# Substitutions in an antibody Fv against a bacterial glyoxalase-family protein

The surface this antibody covered was a largely helical patch, with acidic side chains set among aliphatic ones and a short strand alongside. It belonged to a bacterial glyoxalase/fosfomycin resistance/dioxygenase domain-containing protein.

Target sequence: MRVLQQAIRIYTERNQWETAIQFYEVLLGVQCERRVHIAETNVEAAKVGGVLILAADQEILDELRLVNAVYYVDSLDESFSWLKTKGAEILHEPQTVTGGRNLTARHPDGLVVEYFEPAKKKENA

Starting Fv: VH: QVQLQESGPGLVKPSQTLSLTCSFSGFSLKPVFTAVGWIRQPSGKGLEWLAYIRYDGKERYNPSLKSRLTISKDTSKNQVSLKITSVTAADTAVYFCARRYAKAFDYWGQGTLVTVSS VL: DIQMTQSTSSLSASVGDRVTITCRASQRISNNFAWYQQKPGKAVKLLIYYANNLQSGVPSRFSGSGSGTDYTLTISSLQQEDFATYFCQQYKSHPWTFGQGTKLEIK

In silico complex, binder last:
Amino acid sequence: MRVLQQAIRIYTERNQWETAIQFYEVLLGVQCERRVHIAETNVEAAKVGGVLILAADQEILDELRLVNAVYYVDSLDESFSWLKTKGAEILHEPQTVTGGRNLTARHPDGLVVEYFEPAKKKENA
Amino acid sequence: QVQLQESGPGLVKPSQTLSLTCSFSGFSLKPVFTAVGWIRQPSGKGLEWLAYIRYDGKERYNPSLKSRLTISKDTSKNQVSLKITSVTAADTAVYFCARRYAKAFDYWGQGTLVTVSS
Amino acid sequence: DIQMTQSTSSLSASVGDRVTITCRASQRISNNFAWYQQKPGKAVKLLIYYANNLQSGVPSRFSGSGSGTDYTLTISSLQQEDFATYFCQQYKSHPWTFGQGTKLEIK
């Protein structure tokens, strides 16, 4: 099990999304590496270095705000097994989502993290 | 395959409490954006949203009925229940449970008829 | 509350026709809008979400359009299995509300 990347999740209104992206590009000295539209929930997501910036309608943001961070992992199944042995609360088990698989866990210290395993096609890149 | 099934009493007398259960399979009520809700349809009429309960336990109710409605879940049994107190003939309808993912009700049960009659 | 109005309660058409069903919201809903199909004795089926996104497993002859207060469901070439009642729904604000339905019948 390896955590390949981690990002802090930032939640914004739609009209502040581009402003937030620009803020973190300057602060972190990097360009936004991807913008993704998630049709099922009408969420815009932008990754800027160690920050994932999410824009959506307020009711969606209220549901997402529980999750503090995302960890990109090489093996979701190994992460799941390990988390269970370490006293983490599994909020939901591994499931298929757009672009890969995820689970959400509350760590023993209270941090809520989405664990995301990208689809296999990117393993060769 | 996502499936939902309603069960209820069929016939209820006025002023009593109507209790409905939604049993579902093919998904869990744990992931973010997941909820199970109740919608009803009186004979020959449109659909009326009643309530939903979210993965995290948050409940939302139609304000016009809120004082009479209670929604609850048993995540270990994959069940969601709805109670409607003080029923009248106006509560006669087909009752559907449905999965909400984010904002849309993407899977529905077939419905169960409840008749309120003295 | 936001009222959803489907001005046509019943519509007759033949297999192969292009069919359009309309729905109007009493105030702007910013595409927080869905279309559903209902057949007697069967589970209600989601067709379109966020105004114009086709639900997985729904035939491509179904499409949604519109914005603001006016929304449209189009069936490009009507099939025999499409005879049903169609409901619109808004989910911009609670309470979530549905249109009265449009029954699509074989001519």
């Amino acid at each position: 099990m390896r955590v390949l990347q981690q990002a802090i999740r930032i939640y914004t209104e739609r009209n502040q999304w581009e402003t937030a992206i620009q803020f973190y590009e300057v602060l972190l000295g990097v360009q936004c590496e991807r913008r993704v539209h998630i049709a099922e929930t009408n969420v815009e997501a932008a990754k800027v270095g160690g920050v994932l910036i999410l824009a959506a309608d307020q009711e969606i943001l209220d549901e997402l705000r529980l999750v503090n961070a995302v960890y990109y992992v090489d093996s979701l199944d190994e992460s799941f097994s390990w988390l269970k042995t370490k006293g983490a609360e599994i909020l939901h088990e591994p499931q298929t989502v757009t672009g890969g698989r995820n689970l959400t866990a509350r760590h023993p210290d209270g941090l809520v993290v989405e664990y995301f395993e990208p689809a296999k096609k990117k393993e060769n890149a | 395959q996502v499936q939902l099934q309603e069960s209820g009493p069929g016939l209820v007398k006025p002023s009593q409490t109507l209790s409905l259960t939604c049993s579902f399979s093919g998904f869990s009520l744990k992931p973010v954006f997941t909820a199970v809700g109740w919608i009803r349809q009186p004979s020959g009429k449109g659909l009326e949203w009643l309530a939903y309960i979210r993965y995290d336990g948050k409940e939302r109710y139609n304000p016009s009925l809120k004082s009479r409605l209670t929604i609850s879940k048993d995540t270990s049994k994959n069940q969601v229940s709805l109670k409607i107190t003080s029923v009248t003939a106006a509560d006669t309808a087909v009752y559907f449970c449905a999965r909400r993912y984010a904002k849309a009700f993407d899977y529905w049960g077939q419905g169960t008829l409840v008749t309120v009659s003295s | 509350d936001i009222q959803m109005t489907q001005s046509t309660s019943s519509l007759s058409a033949s297999v192969g026709d292009r069919v359009t069903i309309t729905c109007r919201a009493s105030q702007r809903i910013s595409n927080n809008f869905a279309w559903y199909q209902q057949k007697p004795g069967k589970a209600v089926k989601l067709l379109i979400y966020y105004a114009n996104n086709l639900q997985s497993g729904v035939p491509s002859r179904f499409s949604g359009s519109g914005s603001g207060t006016d929304y449209t469901l189009t069936i490009s070439s009507l099939q025999q299995e499409d005879f049903a009642t169609y409901f619109c729904q808004q989910y911009k604000s609670h309470p979530w509300t549905f249109g009265q339905g449009t029954k699509l019948e074989i001519k």

All structures and changes in binding described here were computed, not measured. Antibody residues are marked heavy or light, and numbering runs sequentially along each chain rather than following an antibody scheme. A script chose the substitutions and applied them to the best design so far, called the template.

## Heavy R100F and light Y49F

Heavy R100F with light Y49F was expected to weaken binding. In the template, heavy R100 in CDR-H3 formed salt bridges with target E59 and E63, while light Y49 in the framework grazed target A39 and E40. The candidate could not be placed reliably on the target. Losing a positive charge beside the glutamates was a plausible cause, though the pairing left the blame unsettled. Neither substitution was kept.

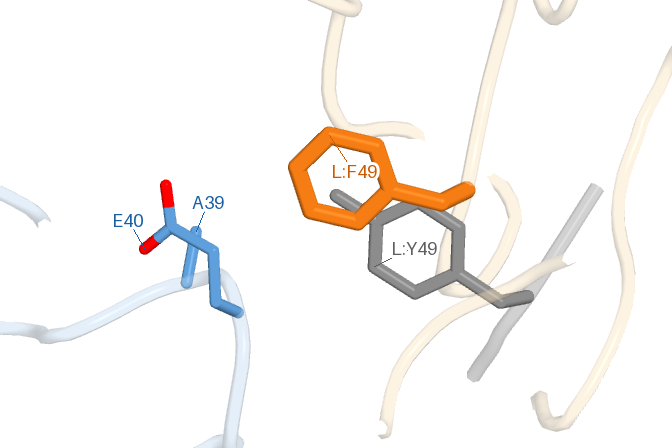
Light Y49F beside target A39 and E40, with the old side chain in gray, the new one in orange and target residues in blue. Dashes in these pictures mark polar contacts in a single prediction; the discussion ignores those that don't recur across predictions.

## Light N32H and light Y50G

Once light N32H and Y50G were made, the predicted interaction was undermined. Light N32 in CDR-L1 had only skimmed target D57, but light Y50 in CDR-L2 had rested against target E40, T41 and N42 and hydrogen-bonded to the T41 backbone. Glycine has no side chain to cover that surface, which may have mattered, but there was no dependable model of the new complex to check. The template stood.

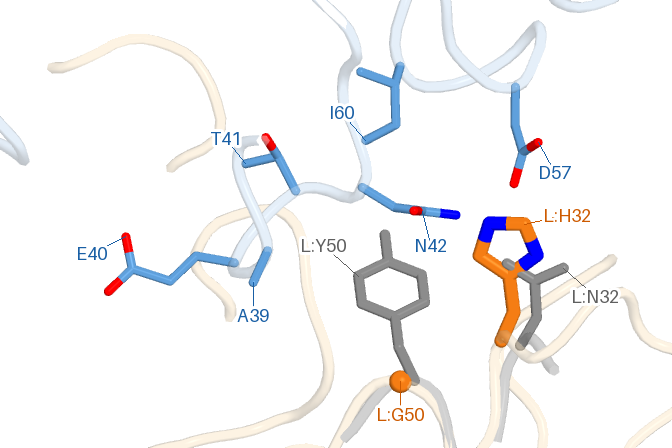
Light Y50G and N32H, laid onto the earlier design's pose, with target A39, E40, T41, N42, D57 and I60.

## Light Y49E

With light Y49E alone, the computed result was a loss of binding, and the candidate was dropped. The tyrosine had made only glancing contact with target A39 and E40. The new binding geometry was uncertain, so repulsion between the introduced glutamate and target E40 remained an inference, as did any cost of losing the ring.

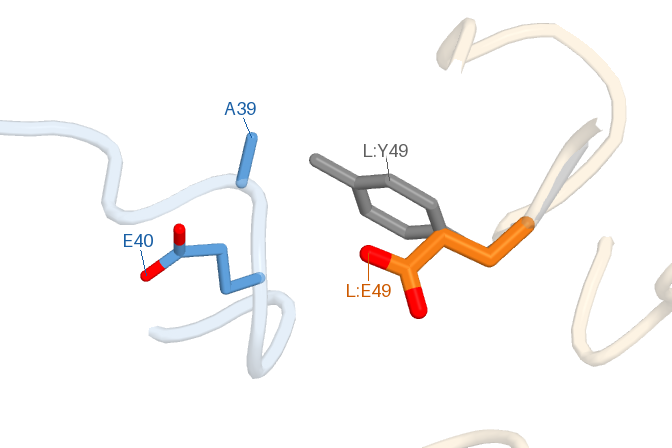
Light Y49E, laid onto the earlier design's pose, with target A39 and E40.

## Heavy F33L

The predicted affinity of the heavy F33L candidate came out far ahead of the template's. In CDR-H1, the phenylalanine had nestled among target T41, I60, E63 and L64. Leucine kept those neighbours and added a hydrogen bond from its own backbone to target E63. Heavy V32 also reached target L64, although light Y50 lost its bond to the target T41 backbone.

The smaller, more flexible side chain probably let the loop settle better against the helix. This candidate became the template.

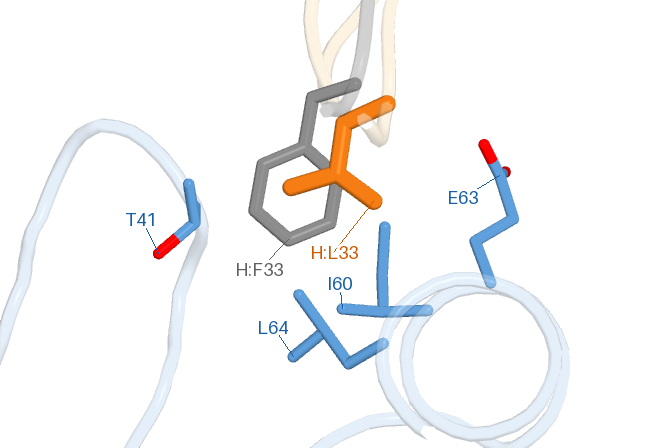
Heavy F33L among target T41, I60, E63 and L64.

## Heavy P31Q

Heavy P31Q was expected to improve binding, and it was carried forward. Like the proline, this CDR-H1 glutamine lay against target H92, but it also hydrogen-bonded to target Q95 and made a backbone-to-backbone bond with target L91. Nearby, heavy S28 gained a hydrogen bond to the L91 backbone, and heavy K30 moved from target H92 to L91 and formed a salt bridge with target E89.

Proline restricts the backbone and lacks an amide hydrogen, so replacing it may have freed the loop to line up with the target's strand.

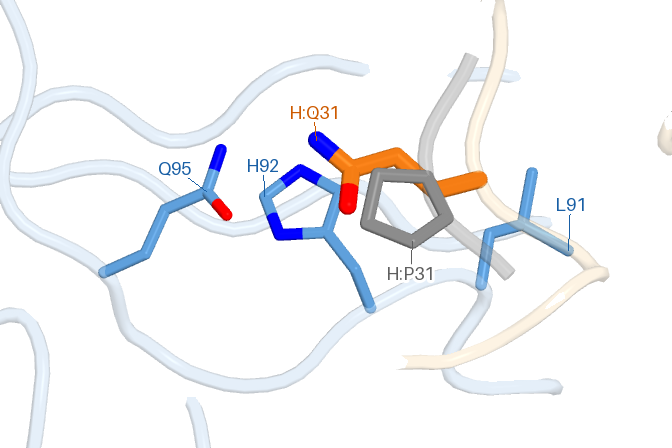
Heavy P31Q with target L91, H92 and Q95.

## Heavy Y55F and heavy R100N

Once heavy Y55F and R100N were in place, the modelled interaction was strengthened. In CDR-H2, heavy Y55 had leaned on target E63 and hydrogen-bonded to its backbone. Phenylalanine gave up the bond but touched target L66 as well as E63. Heavy N100 lost the arginine's salt bridge to target E63 and found no stable partner.

Elsewhere, heavy S28 met target H92 and heavy K103 met target I60, while heavy Q31 lost its backbone bond to target L91 and heavy V32 left target E63. Better hydrophobic contact may have outweighed the lost polar ones, but neither substitution was tested alone. Both entered the template.

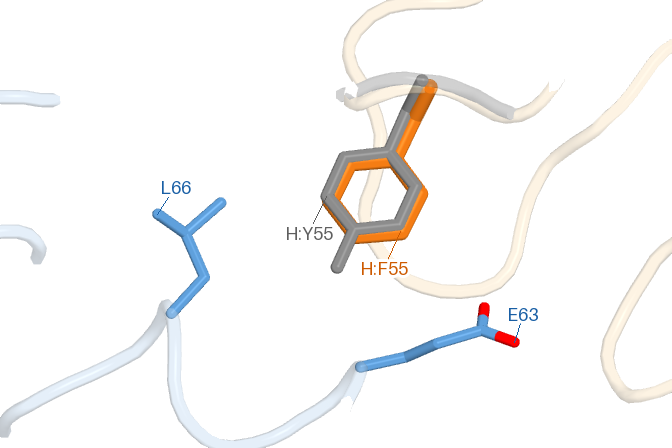
Heavy Y55F with target E63 and L66.

## Heavy N100R and heavy A104K

When the binder took on heavy N100R and A104K, the result was a predicted improvement in binding. Neither of the old CDR-H3 residues had held a lasting contact with the target. The restored arginine formed salt bridges with target E59 and E63, and the lysine hydrogen-bonded to the backbone of target E40. Added positive charge plausibly suited this acidic surface, although each residue's share was unknown. Both were kept.

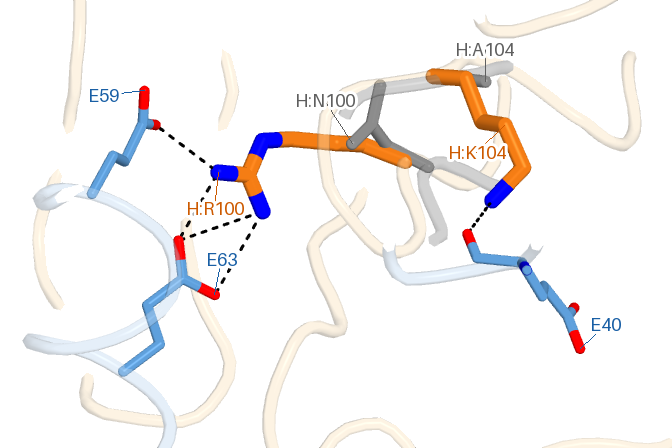
Heavy N100R and A104K with target E40, E59 and E63.

## Heavy L33W and heavy F55K

The computed affinity of the candidate with heavy L33W and F55K came out far behind. Tryptophan retained the leucine's neighbours and added a hydrogen bond to the target I60 backbone. Lysine formed a salt bridge with target E63 but no longer covered target L66. At the strand, heavy S28 and K30 lost their hold on target L91 and E89.

The bulky indole may have displaced CDR-H1, or the loss of the CDR-H2 ring may have been costly. The new polar contacts did not compensate, and the template was unchanged.

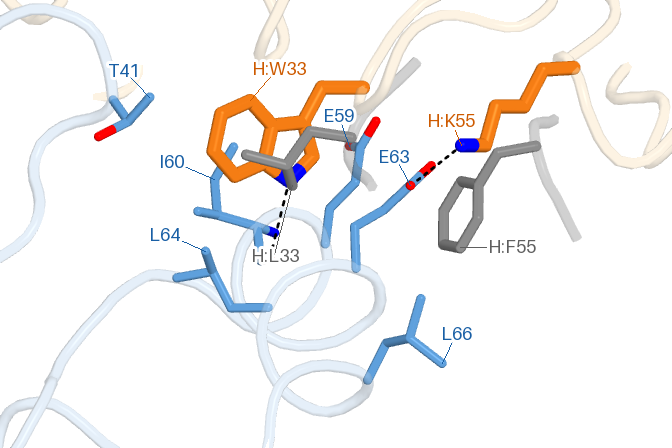
Heavy L33W and F55K with target T41, E59, I60, E63, L64 and L66.

## Heavy K103L and light N52S

Heavy K103L with light N52S was expected to leave binding about as it was. In CDR-H3, leucine gave up the lysine's salt bridge with target D57 but still lay against target E59 and I60. Light position 52 in CDR-L2 had no consistent target contact with either residue. This suggested that the D57 salt bridge was dispensable when a hydrophobic side chain filled the space. Neither substitution was adopted.

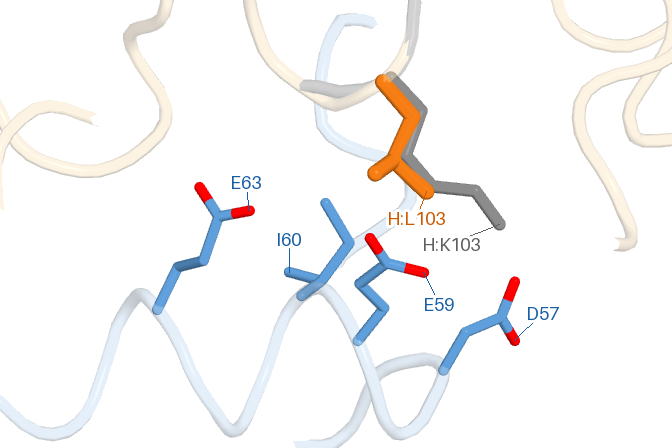
Heavy K103L with target D57, E59, I60 and E63.

## Heavy Q31Y and heavy F55K

Once heavy Q31Y and F55K were made, the predicted interaction was severely undermined. Tyrosine kept the contact with target H92, reached L91 and hydrogen-bonded to E93, and heavy V32 gained a backbone bond with target L91. However, heavy S28 and K30 again lost their links to target L91 and E89. The lysine merely brushed target L66, where phenylalanine had covered both E63 and L66.

Heavy F55K had now appeared in two large predicted losses, making it suspect, but each time it came with a CDR-H1 change. The candidate was set aside.

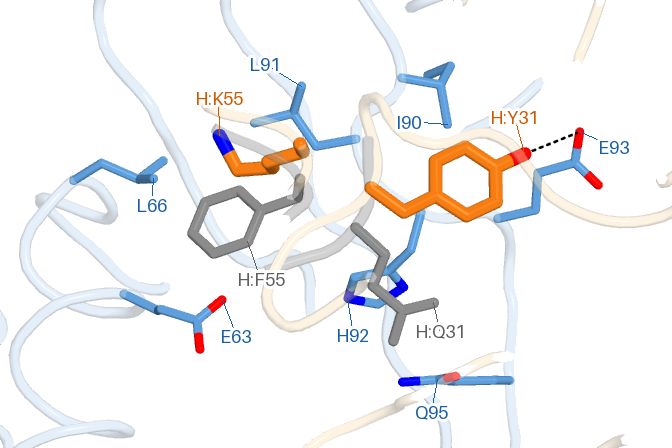
Heavy Q31Y and F55K with target E63, L66, I90, L91, H92, E93 and Q95.

## Heavy Y101P and light Y50L

Giving the binder heavy Y101P and light Y50L resulted in a modelled loss of binding. Heavy Y101 in CDR-H3 had rested on target E40 and T41, and proline did not maintain those contacts. Light L50 still touched target N42, as the tyrosine had. The visible loss was therefore on the heavy chain, where proline might also have distorted the loop, though a light-chain contribution could not be excluded. Both tyrosines stayed.

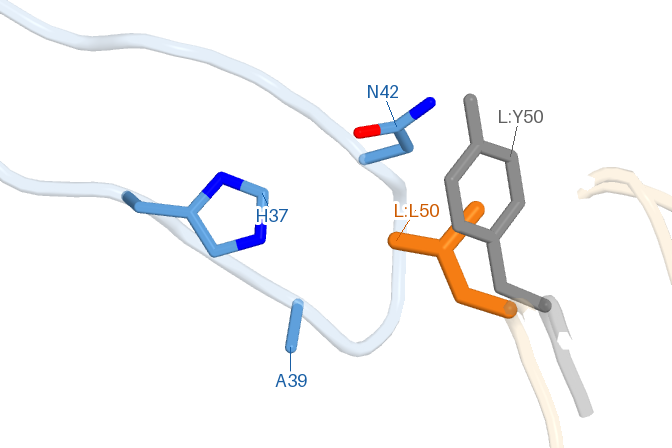
Light Y50L with target H37, A39 and N42.

## Heavy V32L

Set against the template, the predicted affinity of heavy V32L came out behind. Leucine occupied the same hydrophobic patch as valine, formed by target L64, L66 and V67. Its CDR-H1 neighbours suffered, however: heavy S28 and K30 lost contact with target L91, and heavy L33 came away from target T41. The longer side chain apparently fitted only by shifting the loop, and valine was retained.

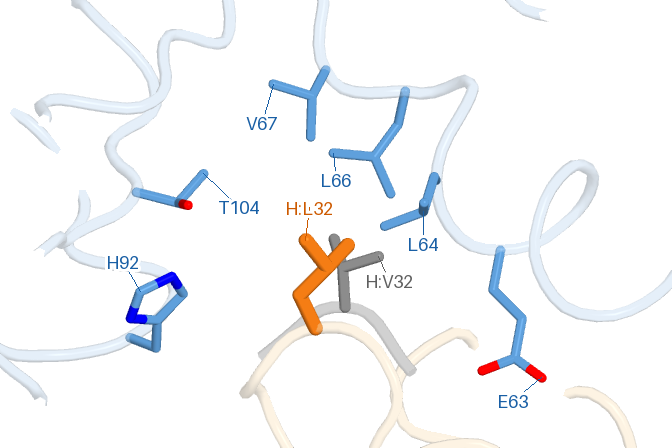
Heavy V32L with target E63, L64, L66, V67, H92 and T104.

## Heavy K30Y and light N53W

Heavy K30Y with light N53W was expected to weaken binding greatly. The CDR-H1 tyrosine stayed against target L91 but could not replace the lysine's salt bridge with target E89. In CDR-L2, where asparagine had scarcely reached target A39, tryptophan spread across target H37, A39 and N42. The lost charge pair, a poorly accommodated indole, or both could have been responsible. Neither substitution was carried forward.

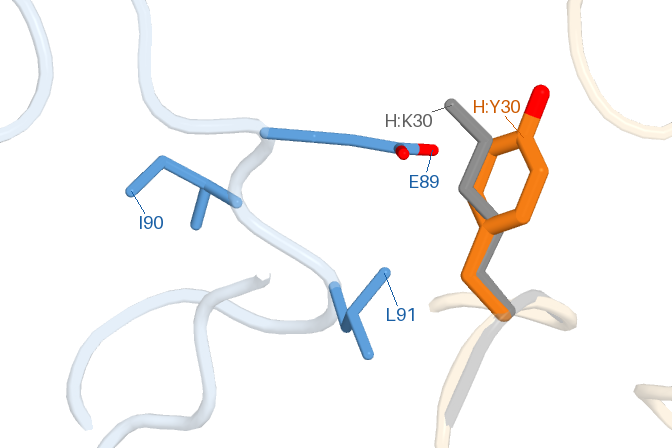
Heavy K30Y with target E89, I90 and L91.

## Heavy Q31L and heavy R100H

With heavy Q31L and R100H in place, the computed interaction was much weaker. Leucine touched target H92 as glutamine had, but histidine, shorter and mostly neutral, made no steady contact in place of the salt bridges to target E59 and E63. Heavy S28 also lost its bond to the target L91 backbone, and heavy K103 left target E59.

The missing arginine was a tempting explanation, but the earlier heavy R100N candidate had advanced without it, so the CDR-H1 change may also have mattered. The template was kept.

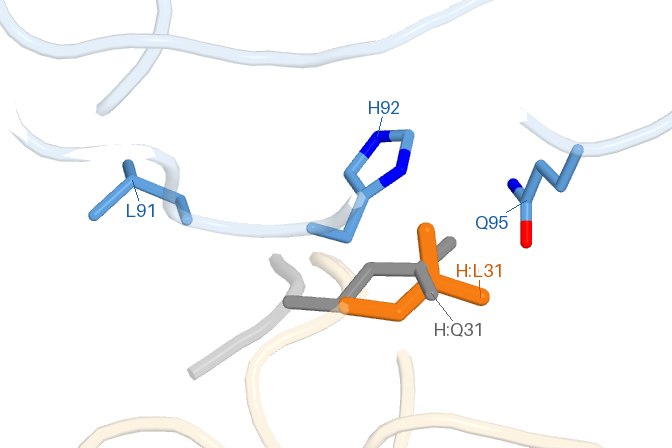
Heavy Q31L with target L91, H92 and Q95.

## The best design and what the predictions favored

The best design was the template formed by heavy N100R and A104K. It differed from the start by heavy P31Q, F33L, Y55F and A104K, and was predicted to bind far better.

Final Fv: VH: QVQLQESGPGLVKPSQTLSLTCSFSGFSLKQVLTAVGWIRQPSGKGLEWLAYIRFDGKERYNPSLKSRLTISKDTSKNQVSLKITSVTAADTAVYFCARRYAKKFDYWGQGTLVTVSS VL: DIQMTQSTSSLSASVGDRVTITCRASQRISNNFAWYQQKPGKAVKLLIYYANNLQSGVPSRFSGSGSGTDYTLTISSLQQEDFATYFCQQYKSHPWTFGQGTKLEIK

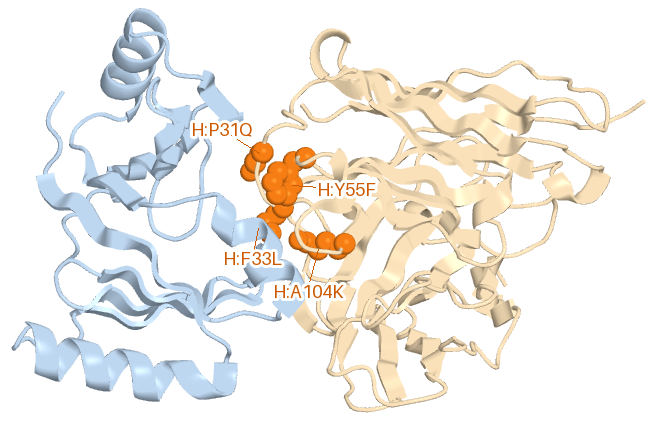
The whole final complex, with the target in pale blue, the binder in pale orange and side chains that differ from the start as orange spheres.

The predictions favored an interface carried mainly by the heavy chain, with CDR-H1 spanning helix and strand. The clearest evidence, from single substitutions, supported leucine over phenylalanine at heavy 33, valine over leucine at heavy 32, and glutamine over proline at heavy 31. Candidates that pulled heavy S28 or K30 away from target L91 and E89 consistently fell behind.

Paired substitutions gave more tentative support to phenylalanine at heavy 55 against target L66, tyrosine at heavy 101 against target E40 and T41, and positive side chains at heavy 30, 100 and 104. Heavy 103 appeared to accept either lysine or leucine, and no candidate that replaced light Y49 or Y50 came out ahead.

The predictions argued against glutamate at light 49 and extra bulk at heavy 32 or 33, and less certainly against lysine at heavy 55 and proline at heavy 101. Overall, they favored compact hydrophobic side chains on the target's aliphatic patch, positive charges near its glutamates, and a CDR-H1 loop that stayed in touch with the strand.